# Side-chain changes in a nanobody directed at the MsrB domain of Treponema pallidum

The target is the MsrB domain of the peptide methionine sulfoxide reductase MsrB/MsrA from Treponema pallidum, a member of an enzyme family that repairs oxidized methionine. The site combines strands bearing aromatic and basic side chains with several surrounding loops, and the binder is a nanobody (VHH). All structures described here are computer models, and every effect on binding is predicted from them rather than measured.

Target sequence: MLANLQHLSDIQYRVTQQSATETPFKNEFWNSYQPGFYLDVVSGELLFLSEDKFDSGCGWPSFSAPAYARAVIEKEDRTHNMLRTEVRSRNANSHLGHVFKDGPPERGGLRYCINSAALRFVAR

Starting nanobody sequence: QVQLQESGGGLVQPGGSLRLSCAASGFNFSKFNMYWVRQAPEKGLEWVSTILASDGPTYYKDSVKGRFTVSRDNAKNTLYLQMNSLKPEDAAQYYCAAIYNEHHGRITYRGQGTQVTVSS

This is the structural model for those sequences.
Amino acid sequence: MLANLQHLSDIQYRVTQQSATETPFKNEFWNSYQPGFYLDVVSGELLFLSEDKFDSGCGWPSFSAPAYARAVIEKEDRTHNMLRTEVRSRNANSHLGHVFKDGPPERGGLRYCINSAALRFVAR
Amino acid sequence: QVQLQESGGGLVQPGGSLRLSCAASGFNFSKFNMYWVRQAPEKGLEWVSTILASDGPTYYKDSVKGRFTVSRDNAKNTLYLQMNSLKPEDAAQYYCAAIYNEHHGRITYRGQGTQVTVSS
Repeated sequence: MLANLQHLSDIQYRVTQQSATETPFKNEFWNSYQPGFYLDVVSGELLFLSEDKFDSGCGWPSFSAPAYARAVIEKEDRTHNMLRTEVRSRNANSHLGHVFKDGPPERGGLRYCINSAALRFVAR
Repeated sequence: QVQLQESGGGLVQPGGSLRLSCAASGFNFSKFNMYWVRQAPEKGLEWVSTILASDGPTYYKDSVKGRFTVSRDNAKNTLYLQMNSLKPEDAAQYYCAAIYNEHHGRITYRGQGTQVTVSS
């Protein structure tokens, strides 16, 4: 899918298209808990729900699950001398962040650590 | 070989204060972001505070802001949490944790915890 990328700010482009990571604690949604939907900033596809957001303290918005099972794709990432699981949007293939298994056990043990600049929020 | 050892927990009355310590060894402490998390009985882990490598800044969960102060002494490999104006809802097992100071990272180390009890 070829999306029009001219609507992206510099940080949105660097994150989604160039796999940059935002500064922790200095990004739009790290401490935001308003009810609503988190959409892919490139395509507008649904990625995460506010109901799955939780306080991780890691400095980026964290979710226990995607909005639905196939909303995101996961890929091995060996950059920065680490083995991580990269998370990308299914349709736009935007870089979103990473998923870890150190999340809350009562919510399934996963922590989706997501760049705010990859997301657009729509209040419910 | 890696150790995080919390101490300083105990029983305190509402409005009281405690100072928690977390002694670290076996890794390069000054390179890690350090975290306090807590767990009350039958509840999930809750983030409390973060101090970034190597000497701040600091961040707090809204419910503890103004009452708790996180600090670190990199020369002593020690993390601290000063807890003032304690409330019954602050009662929990408190853990320190370390995350390597890189891009999105995983929790690398966690201690065994120290219990904070606040009388109701």

Residues are numbered sequentially along each chain, not by an antibody scheme. In the starting design, His104 of the binder's CDR3 loop nestles among target Thr21, Trp60, Gly97, His98, Phe100, Cys113 and Ile114. It hydrogen bonds to target His98 and the Cys113 backbone, and through its own backbone to Arg84. Its CDR3 neighbours reach target His80, Phe100, Asp102 and Arg111.

Elsewhere, binder Tyr35, Trp47, Thr50 and Lys61 meet the target loop running from Asp55 to Cys58. Binder Thr50, Leu52 and Tyr59 gather around target Phe25. Each variant is compared with the parent sequence, meaning the best design at that point.

## Gly105Glu

With Gly105Glu in CDR3, predicted affinity falls sharply. The glycine backbone hydrogen bonds to target Arg111, whereas the variant cannot be placed reliably on the target. Although an acid might seem a natural partner for arginine, the size or charge of glutamate probably does not suit this position beside binder His104. The change is dropped.

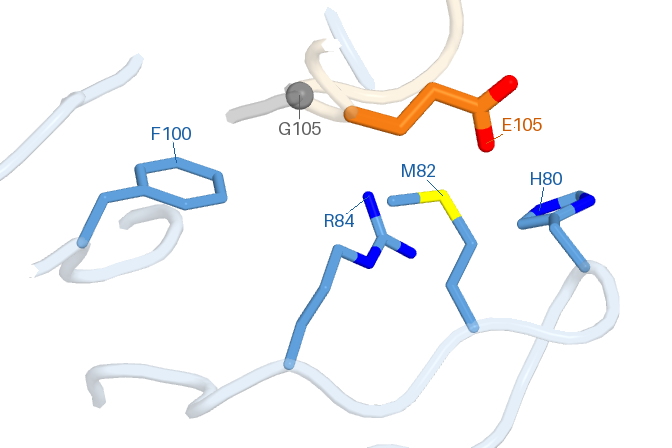
Gly105Glu, with the old residue in gray, the new side chain in orange, and target His80, Met82, Arg84 and Phe100 in blue. These views use one predicted model apiece and draw its polar contacts as dashes; the description keeps to bonds found in a majority of the models.

## His103Glu

The CDR3 change His103Glu leaves predicted binding about the same. Histidine rests against target His80, while glutamate hydrogen bonds to Thr21 and His80, touches Met82 and forms a salt bridge with Arg84. Binder Glu102 also gains contact with target Pro24.

However, binder Tyr35 loses target Cys58, and binder Ile107 loses its packing and backbone hydrogen bond with target Asp102. These losses, or the cost of stripping water from a carboxylate, may cancel the gains. The parent sequence stands.

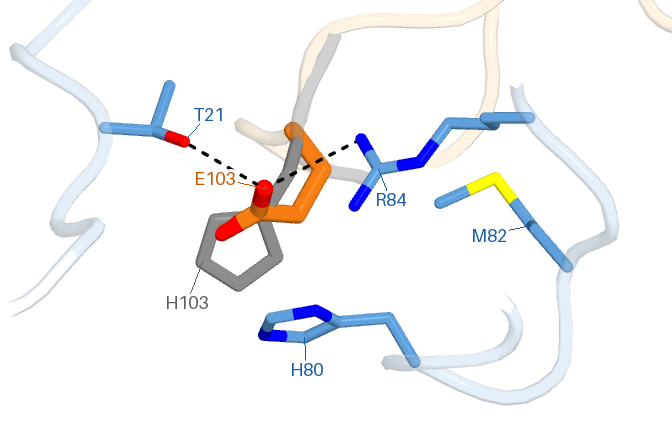
His103Glu with target Thr21, His80, Met82 and Arg84.

## Thr50Phe

The variant carrying Thr50Phe in CDR2 is expected to be a much weaker binder. Threonine lies against target Phe25 and hydrogen bonds to the backbone of Gly57, and no dependable binding arrangement emerges once it is replaced. Phenylalanine lacks the hydroxyl and is far larger, so a lost bond and crowding are both plausible causes. Thr50 is retained.

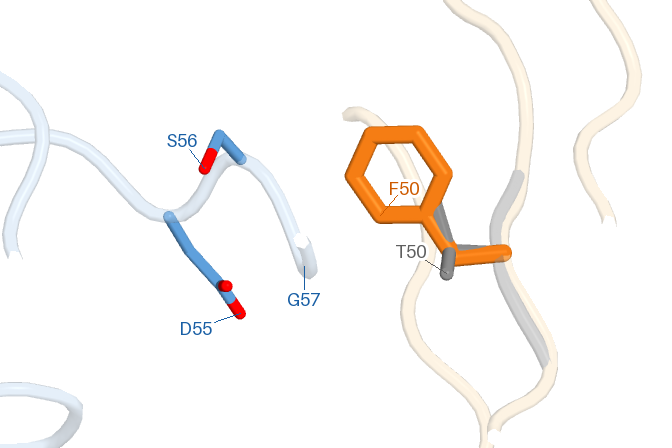
Thr50Phe, with the old binder laid onto the new pose, alongside target Asp55, Ser56 and Gly57.

## His103Tyr and Ile107Leu

When His103Tyr and Ile107Leu are made together in CDR3, predicted binding is weaker. Tyrosine extends the histidine's contact with target His80, adding a hydrogen bond there and reaching Met82. Leucine only grazes target Asp102, which isoleucine holds through packing and a backbone hydrogen bond.

Farther away, binder Tyr35 separates from target Gly57 and Cys58, and the salt bridge between binder Lys61 and target Asp55 disappears. The interface seems to loosen broadly, but neither change can be blamed alone, and the pair is discarded.

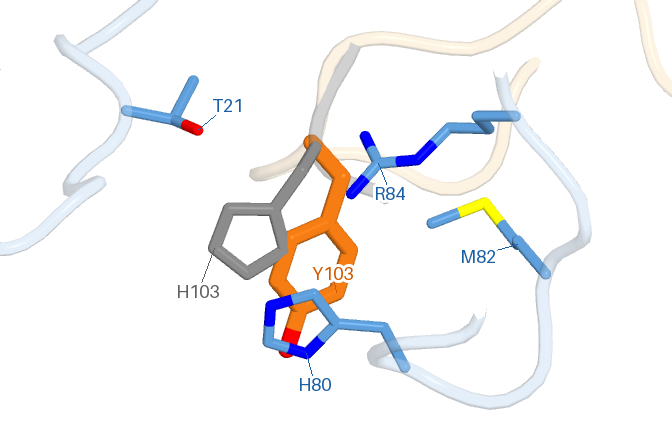
His103Tyr beside target Thr21, His80, Met82 and Arg84.

## Tyr35Leu and His103Gln

Combining Tyr35Leu in CDR1 with His103Gln in CDR3 makes predicted affinity rise greatly. Tyrosine touches target Gly57 and Cys58; leucine keeps only Gly57, and binder Ile99 now meets Cys58. Glutamine preserves the histidine's contact with target His80, adds Met82 and hydrogen bonds to Thr21.

The smaller leucine may let the target loop settle against the binder, while glutamine offers a polar contact without a charge. Their contributions cannot be separated here. Both changes enter the parent sequence.

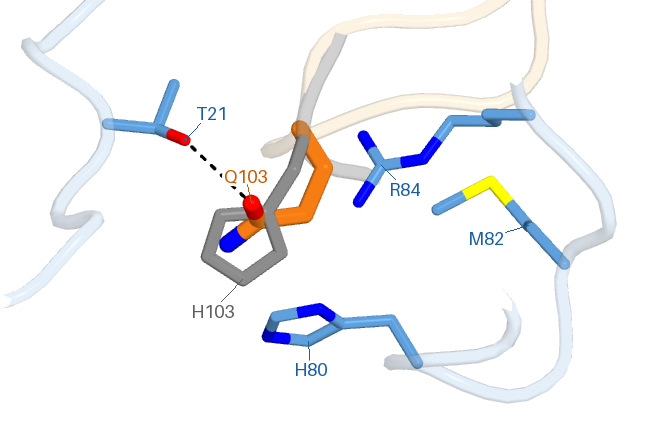
His103Gln with target Thr21, His80, Met82 and Arg84.

## Arg106Ile

Predicted affinity is essentially unchanged by Arg106Ile in CDR3. Arginine lies against target Phe100, and isoleucine keeps that contact while also touching Asp102. This suggests that the position needs no positive charge, since the hydrocarbon portion of either side chain could serve against the aromatic ring. Arg106 stays.

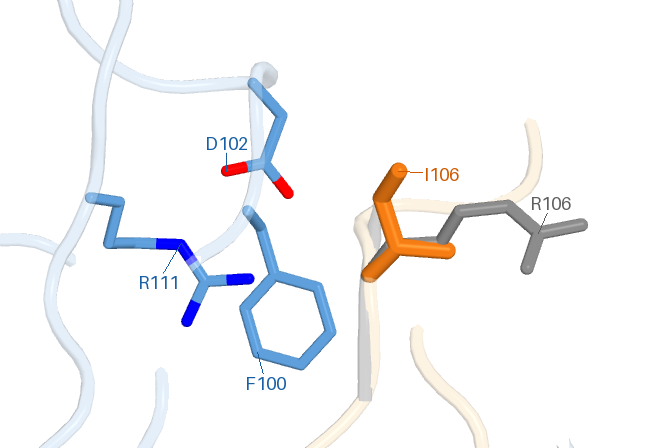
Arg106Ile near target Phe100, Asp102 and Arg111.

## Gln103Tyr

The Gln103Tyr variant is expected to be a stronger binder. Tyrosine gives up the glutamine's hydrogen bond to target Thr21 and remains against His80 and Met82. The contacts alone do not explain the gain, although a broad ring may cover histidine and methionine better than a flexible amide does.

Tyrosine is here tested alone, in place of glutamine and with Leu35 present, so the comparison differs from its earlier pairing with Ile107Leu. The parent sequence now carries Leu35 and Tyr103.

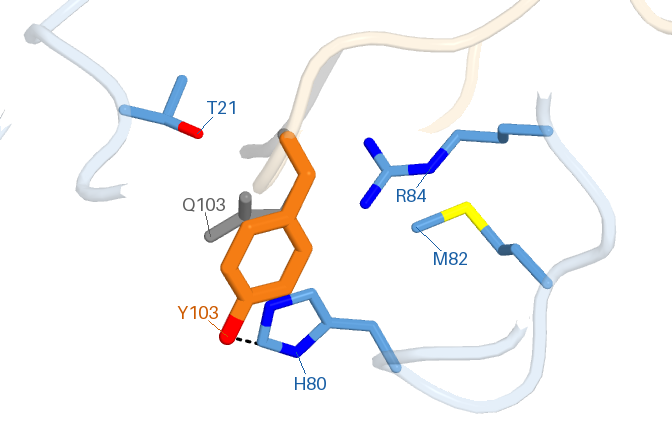
Gln103Tyr with target Thr21, His80, Met82 and Arg84.

## Arg106Leu and Ile107Leu

The adjacent changes Arg106Leu and Ile107Leu make no appreciable difference to predicted binding. Leu106 keeps the contact with target Phe100 and adds Asp102. Leu107 preserves the packing and backbone hydrogen bond at target Asp102 and also reaches Cys58 and Arg111, while binder His104 loses target Ile114. The extra contacts bring no net predicted benefit, and neither change is carried forward.

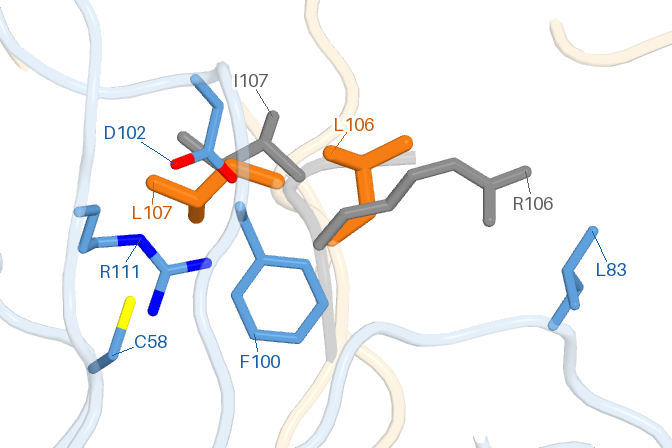
Arg106Leu and Ile107Leu with target Cys58, Leu83, Phe100, Asp102 and Arg111.

## Leu35Tyr and Pro57Thr

With the reversion Leu35Tyr and the CDR2 change Pro57Thr, predicted binding is far weaker. In the parent sequence, Leu35 touches target Gly57 and binder Pro57 has no persistent target contact. The variant yields no trustworthy complex for comparison.

The result agrees with a preference for leucine at position 35, but removing a rigid proline could also disturb CDR2, so the cause remains uncertain. Leu35 and Pro57 are kept.

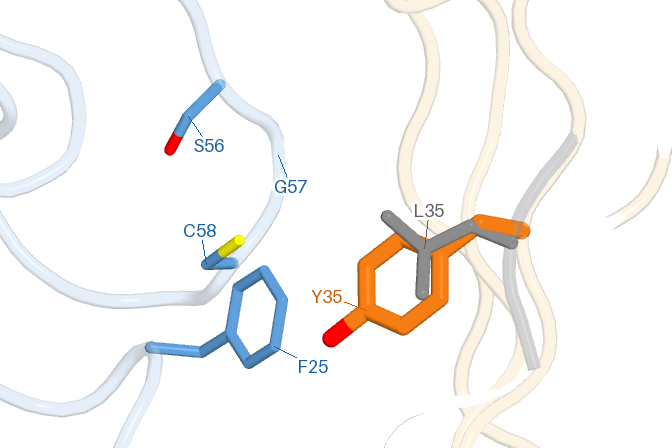
Leu35Tyr beside target Phe25, Ser56, Gly57 and Cys58.

## Tyr59Phe

Tyr59Phe in CDR2 leaves predicted affinity about level. Both side chains lie against target Phe25 and Trp30, which suggests that the ring does the work and the hydroxyl adds little. The parent sequence keeps tyrosine.

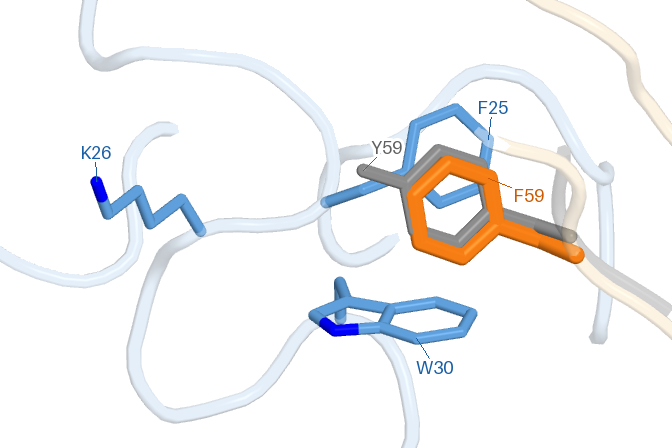
Tyr59Phe with target Phe25, Lys26 and Trp30.

## Ile107Lys

Predicted affinity falls with Ile107Lys in CDR3. Lysine retains the isoleucine's packing and backbone hydrogen bond at target Asp102 and adds Cys58, but brings its positive charge close to target Arg111. Binder His104 also loses target Ile114. Repulsion may contribute to the decline, which occurs even though binder Lys61 regains its salt bridge with target Asp55, by now absent from the parent complex. The change is not adopted.

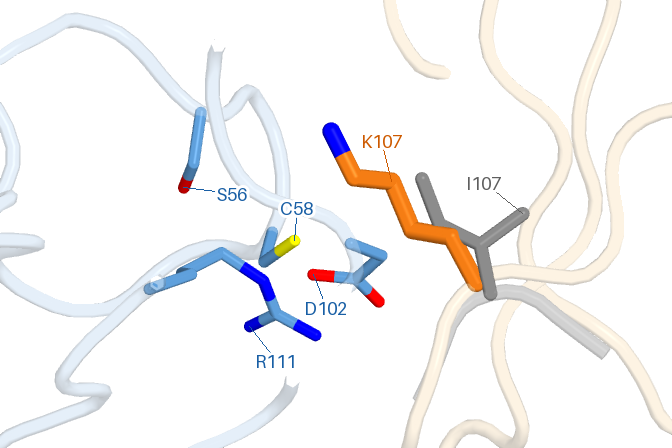
Ile107Lys with target Ser56, Cys58, Asp102 and Arg111.

## Ile107His

The Ile107His variant is expected to be a weaker binder. Histidine maintains the interactions with target Asp102 and touches Cys58, and binder Lys61 again pairs with target Asp55. These contacts do not account for the loss. Because histidine is mostly neutral, charge repulsion is unlikely to be the whole explanation at this position. Ile107 remains.

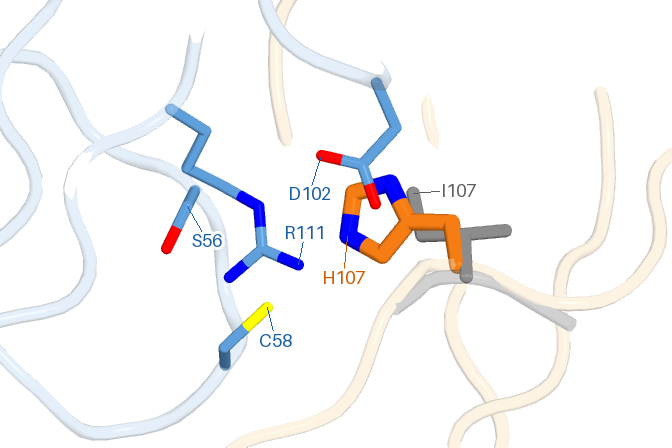
Ile107His near target Ser56, Cys58, Asp102 and Arg111.

## Ile107Arg

With Ile107Arg, predicted binding is weaker. Arginine engages target Asp102 as isoleucine does, without forming a salt bridge to it, and the bridge from binder Lys61 to target Asp55 returns. Again the contacts show no clear defect.

Taken together, lysine, histidine and arginine suggest that position 107 prefers an aliphatic side chain, perhaps because polar groups lose hydration there without adequate compensation. The parent sequence is unchanged.

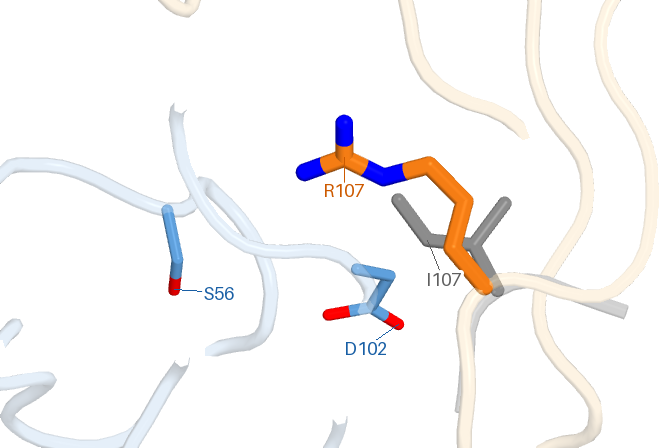
Ile107Arg with target Ser56 and Asp102.

## Gly105Ser

Predicted affinity rises slightly with Gly105Ser in CDR3. Serine makes the same backbone hydrogen bond to target Arg111 as glycine, so no new contact explains the gain. A small side chain may restrain the loop while still fitting where glutamate apparently cannot. Ser105 is carried forward.

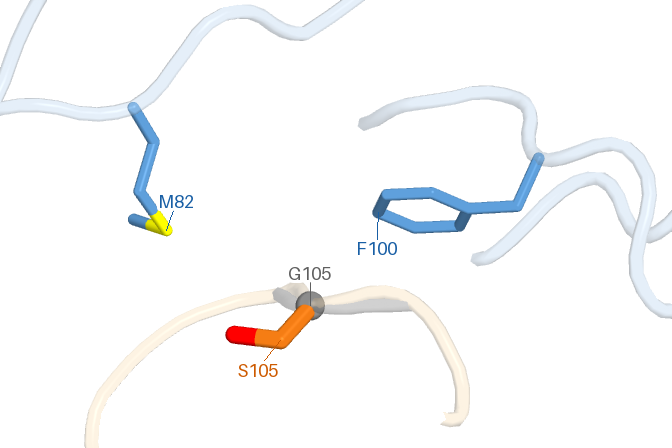
Gly105Ser with target Met82 and Phe100.

## The resulting design: Tyr35Leu, His103Tyr and Gly105Ser

The best design overall differs from the start by Tyr35Leu, His103Tyr and Gly105Ser. It is expected to be a much stronger binder than the starting nanobody, and its interface is modelled with confidence. In this complex, binder Tyr103 hydrogen bonds to target His80, and the backbone of binder framework residue Leu45 bonds to target Glu106.

Final nanobody sequence: QVQLQESGGGLVQPGGSLRLSCAASGFNFSKFNMLWVRQAPEKGLEWVSTILASDGPTYYKDSVKGRFTVSRDNAKNTLYLQMNSLKPEDAAQYYCAAIYNEYHSRITYRGQGTQVTVSS

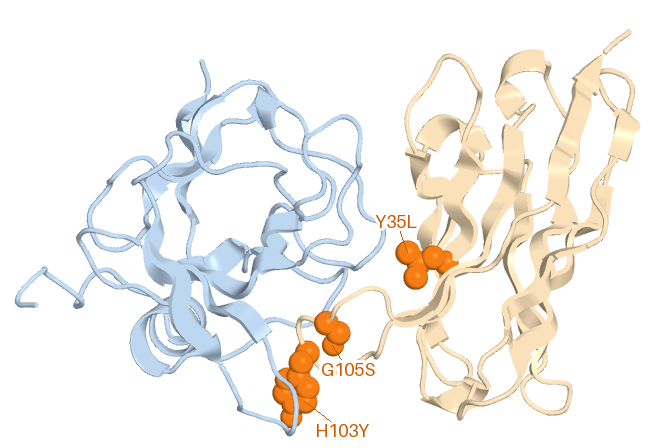
The whole final complex, with the target in pale blue, the binder in pale orange and the side chains that differ from the start as orange spheres.

## What the predictions favor

The predictions favor a CDR3 centred on His104, which lies among target Trp60, His98, Phe100 and Cys113. Its importance is inferred from its contacts, since it is never changed. Beside it, position 103 does better with tyrosine than glutamine against target His80 and Met82, and position 105 favors a small residue, with serine slightly ahead of glycine. Position 106 accepts arginine or an aliphatic side chain against target Phe100. Position 107 favors isoleucine beside target Asp102, with leucine tolerated in one of its two pairings.

Outside CDR3, the favored binder meets the target loop around Gly57 with Leu35, Trp47 and the small, hydrogen-bonding Thr50, although the evidence for leucine comes only from paired changes. Binder Leu52 and an aromatic ring at position 59, either tyrosine or phenylalanine, cover target Phe25, and the ring also reaches Trp30.

The predictions argue against glutamate at binder position 105, phenylalanine at 50, lysine, histidine or arginine at 107, and restoring Tyr35 together with Pro57Thr. Added salt bridges do not bring stronger predicted binding in any of these variants, and the site appears to respond more to side chains of suitable size and shape.